The target was the cobalamin-binding C-terminal domain, or subunit, of a bacterial methylmalonyl-CoA mutase. The site comprised helices and neighbouring loops bearing a mixture of charged and hydrophobic side chains, and the binder was a 126-residue nanobody (VHH).

Target sequence: MSALRAASYPGRTVIVSGLASDAHTWNLVYLQLLIEELGHDVVNLGPCVPADLLVASCDRHRPALVVLSSVNGHGYQEGLELIRTLRGTGLRDLPVVIGGQLGTRGGLSGRHIDDLLDAGFDAVFDDHADSTVLFRRFVAELAEGAPRALR

Starting nanobody: QVQLVESGGGLVQAGGSLRLSCAASGRTERIRIMGWYRQAPGKQRELVAAIFGRYLRDYGDFVKGRFTISRGNAKNTVYLQMNSLSVEDTAVYYCAAGTPSTVKLDFAKAEEFDYWGQGTQVTVSS

This is the structural model for those sequences.
């Protein structure tokens, strides 16, 4: 897909957020710019976002996608807790993905990725060369895959 | 453990459209990819379309925008909308499902699919 066809679909709101213990900001700005390049509006919640603030932001902004990023090595454990909270509040159809450096050196194991997906993430983008390409495709495909009246 | 049942195949004139459906039953909670492969007589089985989750899609090169794969909200059903059909699209179309942990650029490779349906015949007449 060489370009988005923005005239047929209005931009969708995407929330970009760090996890509660992660103070890094540059990764969130990078994600914001990348998602805006693909034609979407971004609400960047910044670093150190606890689960209850994320849920409130989802209620307020009604986003089409939530993108979580963590680079401090705690992303697996905090991501599990967060997604279970989100899905427990009835946000079951909201697409939620997580990426960055989610584990210690060497990335996540397949079991850890399965845990995140089983808990309710729609995709996991570990810190891997292919992950940026896959993430861009995921975001670009978002409007085409929506369960609403697209078809 | 997982059963895949295809529907929607049949005979159609060239230029026409068909919509294939595939329903998964059994232990479906770890199905992360679903897709369609096809096989014409004397040819190798080839990817038509695959979907990871409900959003990330891959298509065979021959599709050229004519087909669209989608997945239902419950994630147990996959659809293939086939438009602008030609005689070269005549084949048995197989539903497939897999349980990979990692999303990969090549997630649609046949090795990623653990379960296969019986197939449904699509015949395009000129």
């Amino acid at each position: 897909m060489s370009a988005l066809r923005a005239a047929s679909y209005p931009g969708r709101t995407v929330i970009v957020s760090g996890l509660a213990s992660d103070a890094h900001t540059w990764n969130l700005v990078y994600l914001q710019l990348l998602i805006e390049e693909l034609g979407h509006d971004v609400v960047n919640l910044g670093p150190c976002v606890p689960a209850d603030l994320l849920v409130a932001s989802c209620d307020r902004h009604r986003p089409a996608l939530v993108v979580l990023s963590s680079v401090n090595g705690h992303g697996y454990q905090e991501g599990l807790e967060l997604i279970r909270t989100l899905r427990g509040t009835g946000l079951r159809d909201l697409p939620v993905v997580i990426g960055g450096q989610l584990g210690t050196r060497g990335g996540l194991s397949g079991r850890h990725i399965d845990d995140l997906l089983d808990a309710g993430f729609d995709a996991v983008f570990d810190d891997h060369a292919d992950s940026t390409v896959l993430f861009r495709r995921f975001v670009a495909e978002l409007a085409e895959g929506a369960p609403r009246a697209l078809r | 453990q997982v059963q895949l049942v295809e529907s929607g195949g049949g005979l159609v004139q060239a230029g026409g459209s068909l919509r294939l459906s595939c329903a998964a039953s059994g232990r479906t909670e770890r199905i992360r990819i679903m897709g369609w492969y096809r096989q014409a007589p004397g040819k190798q089985r080839e990817l038509v379309a695959a979907i990871f989750g409900r959003y990330l899609r891959d298509y065979g090169d021959f599709v050229k925008g004519r087909f669209t794969i989608s997945r239902g909200n419950a994630k147990n059903t996959v659809y293939l909308q086939m438009n602008s059909l030609s005689v070269e699209d005549t084949a048995v179309y197989y539903c497939a499902a897999g349980t990979p942990s990692t999303v990969k650029l090549d997630f649609a490779k046949a090795e990623e699919f653990d379960y296969w349906g019986q197939g449904t015949q699509v015949t395009v007449s000129s």

Residues are numbered sequentially along each chain, not by an antibody scheme. All structures and outcomes described here came from computation, and none was measured. Each trial made one change to the parent, meaning the best design up to that point.

In trial 1, V103→G in CDR3 was predicted to diminish binding. The parent's valine rested against target L134, whereas the glycine variant could not be placed on the target with confidence. Removing the side chain probably cost a hydrophobic contact, and may also have loosened the loop.

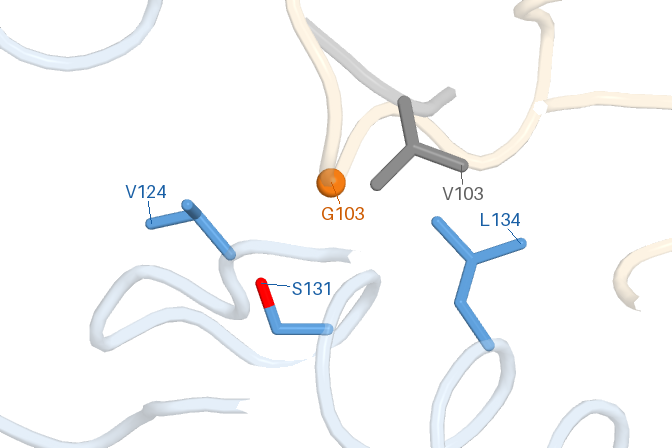
V103→G is shown with the old side chain in gray, the new residue in orange, and target V124, S131 and L134 in blue. Dashes in these pictures mark polar contacts in a single prediction; the description keeps to bonds found in a majority of the models.

Trial 2 made the adjacent change K104→I, and predicted affinity decreased. The lysine had only grazed target L134, and the variant had no reliable pose. So slight a contact did not explain the loss.

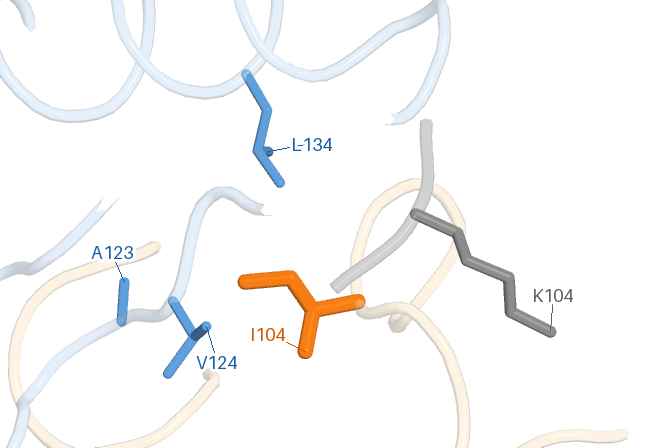
K104→I is shown with target A123, V124 and L134.

With R30→K in CDR1, trial 3 left predicted affinity essentially unchanged. The arginine lay against target D114 and D118 and formed salt bridges with both, while lysine kept the bridge to D118. A positive charge near these helical aspartates seemed sufficient, but the change offered no advantage and the parent retained R30.

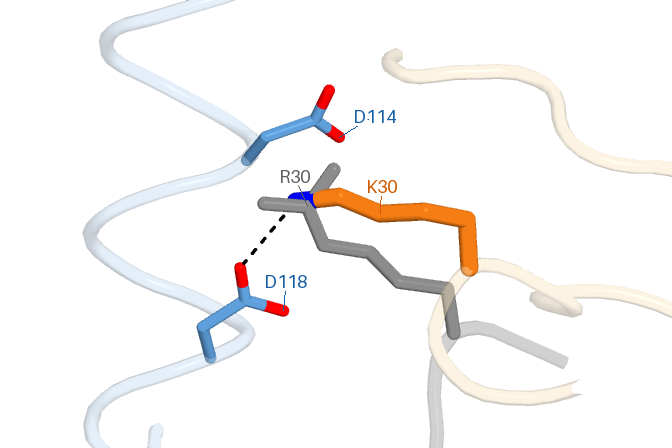
R30→K appears beside target D114 and D118.

Trial 4 introduced R32→V, also in CDR1, which was predicted to diminish binding sharply. R32 had paired with the carboxylates of target D114 and D118 while leaning on L117. Valine has neither the charge nor the reach for this arrangement, which may be why no dependable complex emerged.

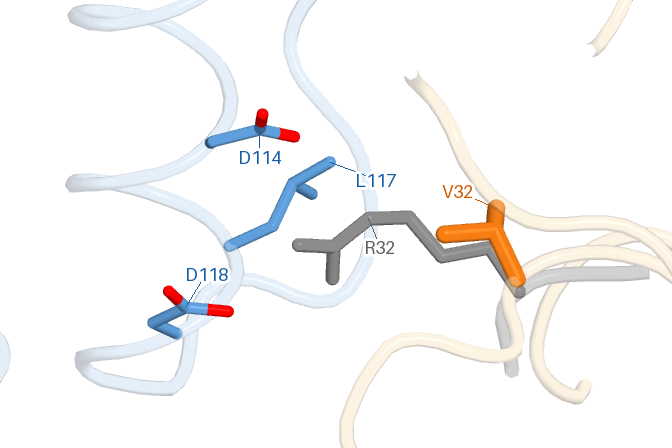
R32→V is laid onto the parent's pose, with target D114, L117 and D118.

In trial 5, R30→S decreased predicted affinity. The variant's placement was uncertain, but a short, neutral serine could not replace the arginine's salt bridges to target D114 and D118. Together with the tolerated lysine, this suggested that position 30 benefited from a long, positively charged side chain.

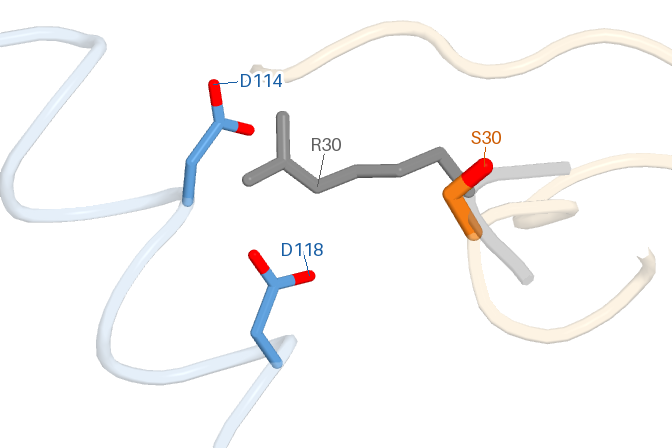
R30→S is shown with target D114 and D118.

The CDR3 change S101→M, in trial 6, was predicted to diminish binding greatly. Serine sat against target G110 and hydrogen-bonded to D114; with methionine, no convincing pose was found. A glycine lets a partner approach a helix closely, so the larger side chain may have been crowded, besides lacking the hydroxyl for the hydrogen bond.

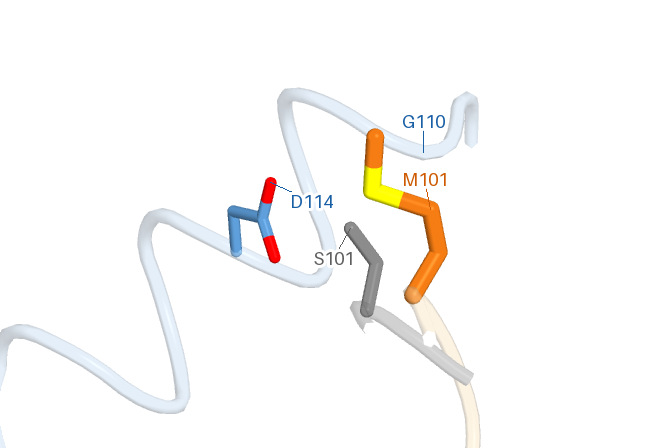
S101→M is drawn with target G110 and D114.

Trial 7 tested F52→Y in CDR2, and predicted affinity increased. Phenylalanine made only a glancing contact with target D122, whereas tyrosine lightly touched L117, D122 and A123. The added hydroxyl may have suited this partly polar surface, although no new hydrogen bond was seen and these faint contacts gave only a partial explanation. Y52 was carried forward in the new parent.

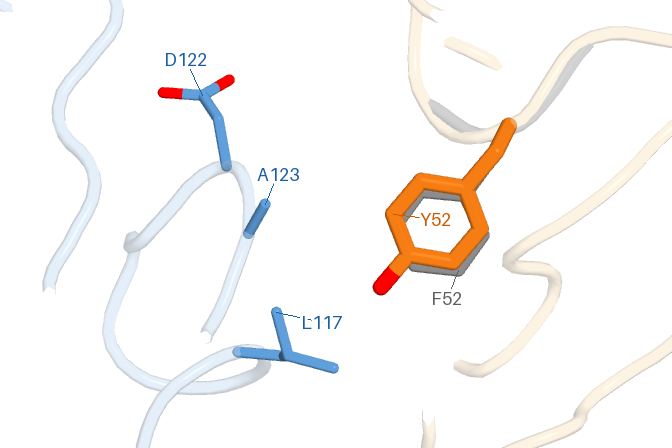
F52→Y is shown with target L117, D122 and A123.

In trial 8, R32→N produced a large decrease in predicted affinity. No reliable pose replaced the one in which arginine engaged target D114, L117 and D118. Asparagine is polar but short and uncharged, so polarity alone apparently could not stand in for the salt bridges.

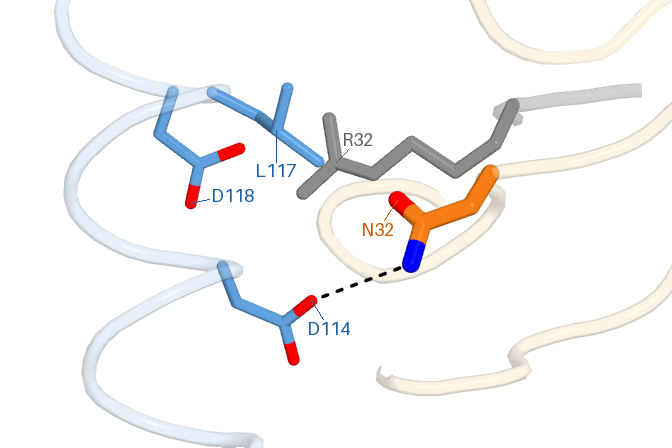
R32→N appears with target D114, L117 and D118.

Trial 9, L105→Y in CDR3, was predicted to diminish binding substantially. Leucine nestled against target D130, V133 and L134. Tyrosine kept the contacts with V133 and L134 and gained a backbone hydrogen bond with R137, but lost D130. The bulky, flat ring probably fitted this helical surface less well than leucine, and the added bond did not compensate.

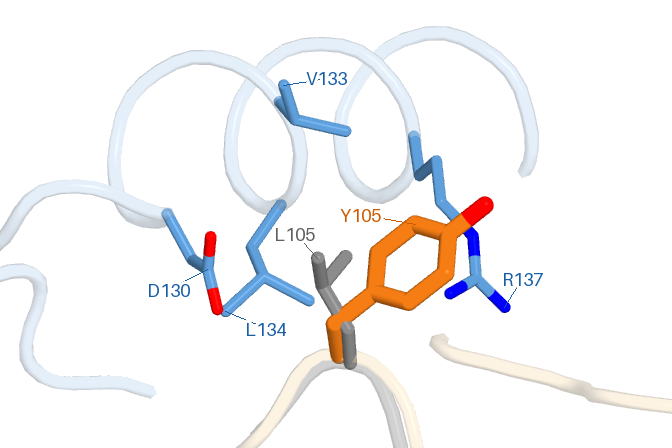
L105→Y is shown with target D130, V133, L134 and R137.

When trial 10 made the change R32→Y, predicted affinity decreased steeply. The variant could not be positioned with confidence. Tyrosine is large enough that it might have met target L117 as arginine did, but it offers no positive charge to D114 and D118, suggesting that bulk was also insufficient.

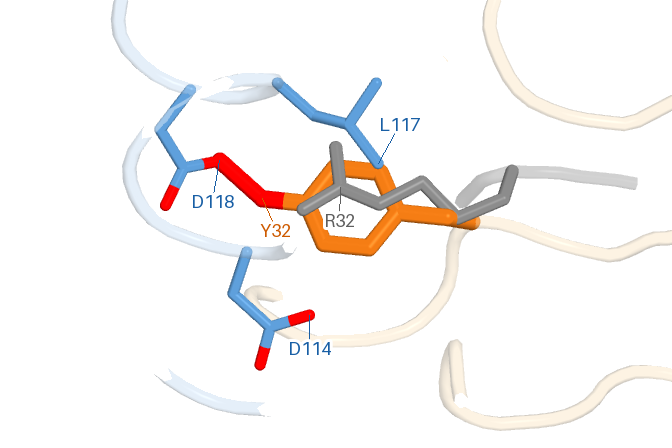
R32→Y is drawn with target D114, L117 and D118.

In trial 11, F107→Y in CDR3 was predicted to diminish binding. Both rings merely brushed target R137, so the contacts did not account for the difference. The same added hydroxyl had been favored at position 52, illustrating how much a substitution depends on its surroundings.

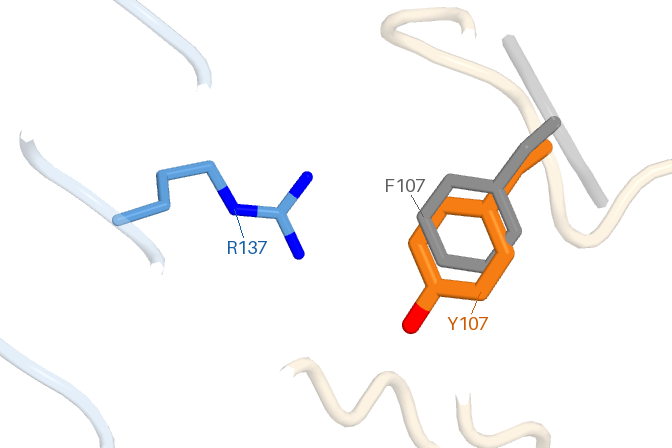
F107→Y appears beside target R137.

Trial 12 tested F107→W, and predicted affinity decreased markedly. Tryptophan kept the faint contact with target R137 and added another with L134, while elsewhere binder R54 gained a salt bridge to target D122. These additions left the loss unexplained. With both tyrosine and tryptophan disfavored, the loop may have had little room for anything larger than phenylalanine.

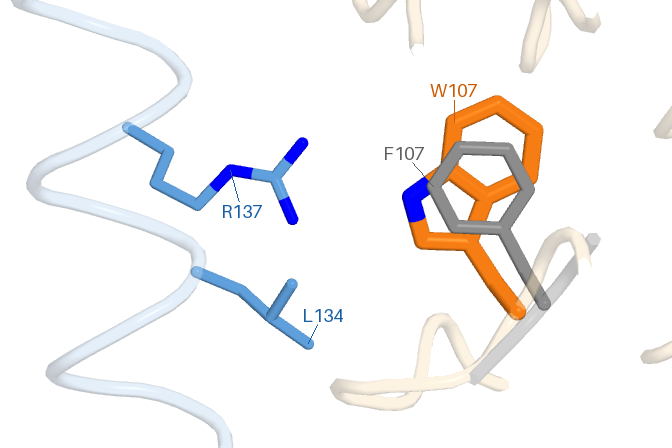
F107→W is shown with target L134 and R137.

The change in trial 13, V103→Q, was predicted to diminish binding severely. Valine had lain against target L134, and the glutamine variant gave no trustworthy pose. Burying an amide against a hydrophobic surface is costly, so this result, like that for glycine, pointed to a need for a nonpolar side chain.

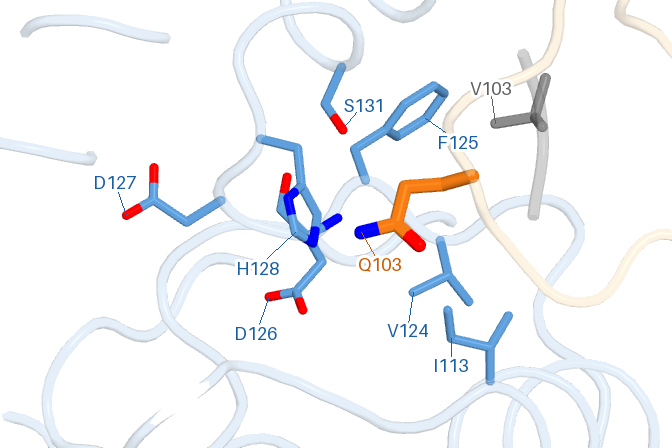
V103→Q is drawn among target I113, V124, F125, D126, D127, H128 and S131.

In trial 14, T102→R in CDR3 was predicted to boost binding. Threonine had scarcely reached target I113 and H128. Arginine packed against both, formed a salt bridge with D126 and hydrogen-bonded to the backbone of L108. Its long stem and charged tip probably let a lightly used position engage nonpolar and polar partners together. The parent now carried Y52 and R102.

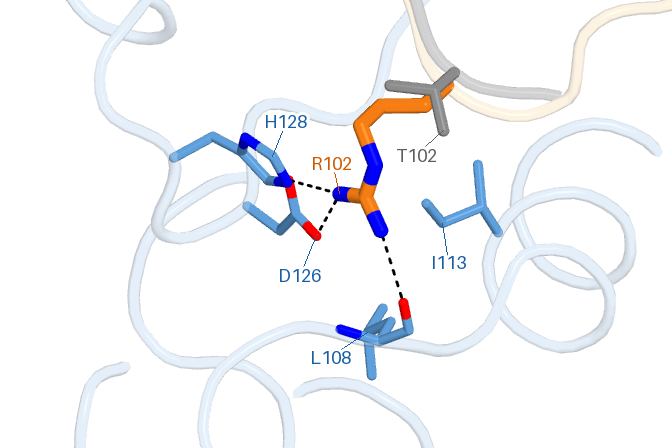
T102→R is shown with target L108, I113, D126 and H128.

Trial 15 introduced V103→L, and predicted affinity increased. In this parent, valine contacted both F125 and L134 of the target, and leucine met the same residues. The gain plausibly came from filling that hydrophobic patch more fully, consistent with the losses for glycine and glutamine. L103 joined Y52 and R102 in the parent.

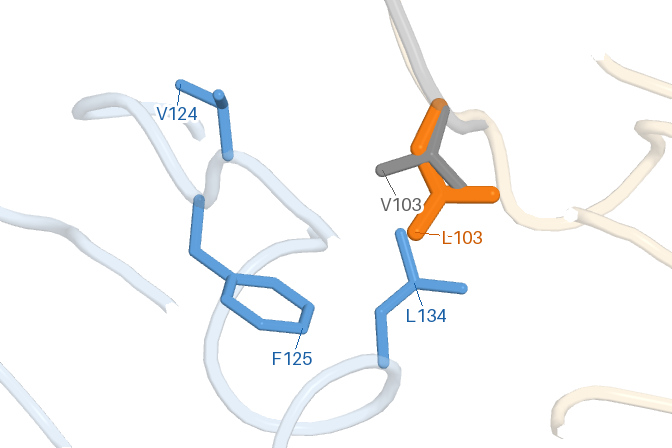
V103→L appears with target V124, F125 and L134.

Trial 16 repeated R32→Y on this parent, where it was again predicted to diminish binding sharply. Arginine had still bridged target D114 and D118 and rested on L117, and the variant again lacked a well-defined pose. The CDR3 changes apparently could not offset the loss of these CDR1 interactions.

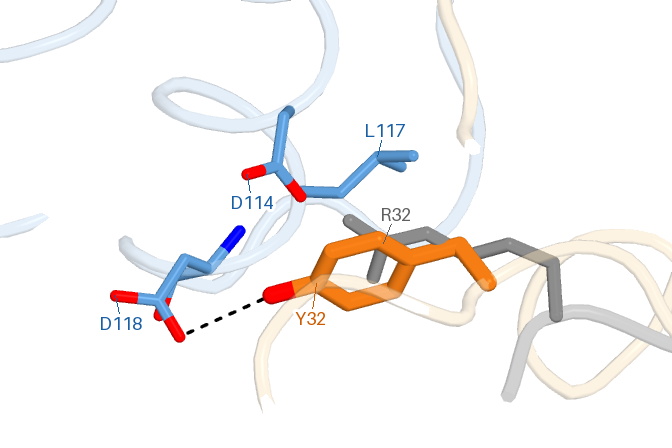
R32→Y is shown alongside target D114, L117 and D118.

In trial 17, R102→N decreased predicted affinity. Asparagine only skimmed target G110 and I113, giving up the salt bridge to D126, the hydrogen bond to the L108 backbone and the close packing against I113 and H128. Like threonine, it seemed to lack the necessary length and charge, and R102 was kept.

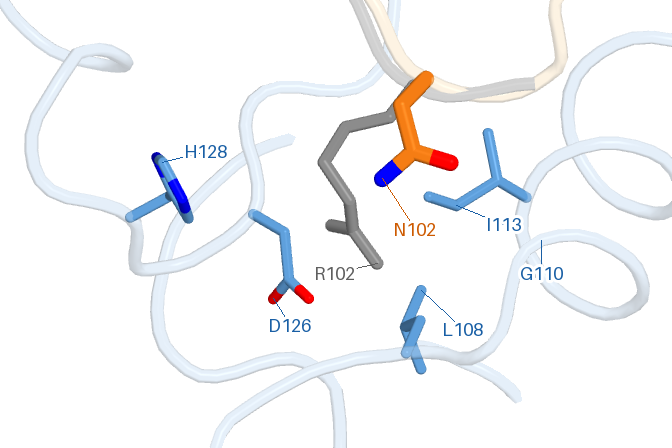
R102→N is drawn with target L108, G110, I113, D126 and H128.

The best design overall was that of trial 15, combining F52→Y, T102→R and V103→L. Its predicted affinity was far higher than that of the starting nanobody, and its interface was modelled with confidence.

Final nanobody: QVQLVESGGGLVQAGGSLRLSCAASGRTERIRIMGWYRQAPGKQRELVAAIYGRYLRDYGDFVKGRFTISRGNAKNTVYLQMNSLSVEDTAVYYCAAGTPSRLKLDFAKAEEFDYWGQGTQVTVSS

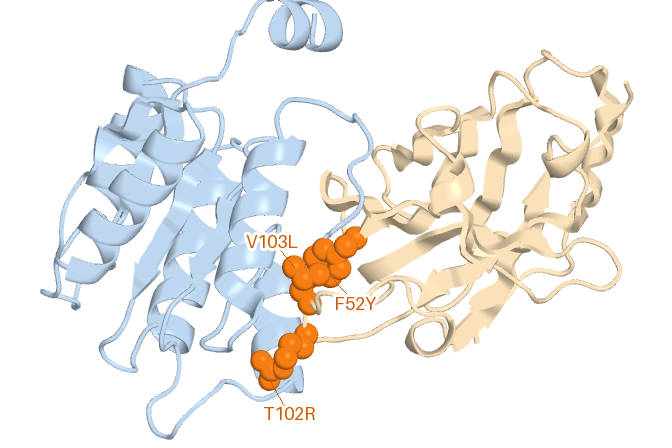
The final complex is shown with the target in pale blue, the binder in pale orange and the side chains that differ from the start as orange spheres.

Overall, the predictions favored a binder that brought positive charge to the target's aspartates and aliphatic side chains to its hydrophobic patch. Facing target D114 and D118, they favored arginine at binder position 32, arginine or lysine at 30, and a small, hydrogen-bonding serine at 101. Arginine was preferred at 102, where it reached target D126, and leucine at 103 and 105, which together covered target F125, V133 and L134. In CDR2, tyrosine was preferred at 52. Binder R54, Y55, L56, R57 and Y59 extended the modelled interface over target residues including D122, R137, F138 and P147, although these positions were not varied.

The predictions disfavored neutral replacements at binder positions 30, 32 and 102, methionine at 101, glycine or glutamine at 103, and tyrosine at 105. They also favored keeping K104 and F107, where every replacement tried lowered predicted affinity even though both residues touched the target only lightly.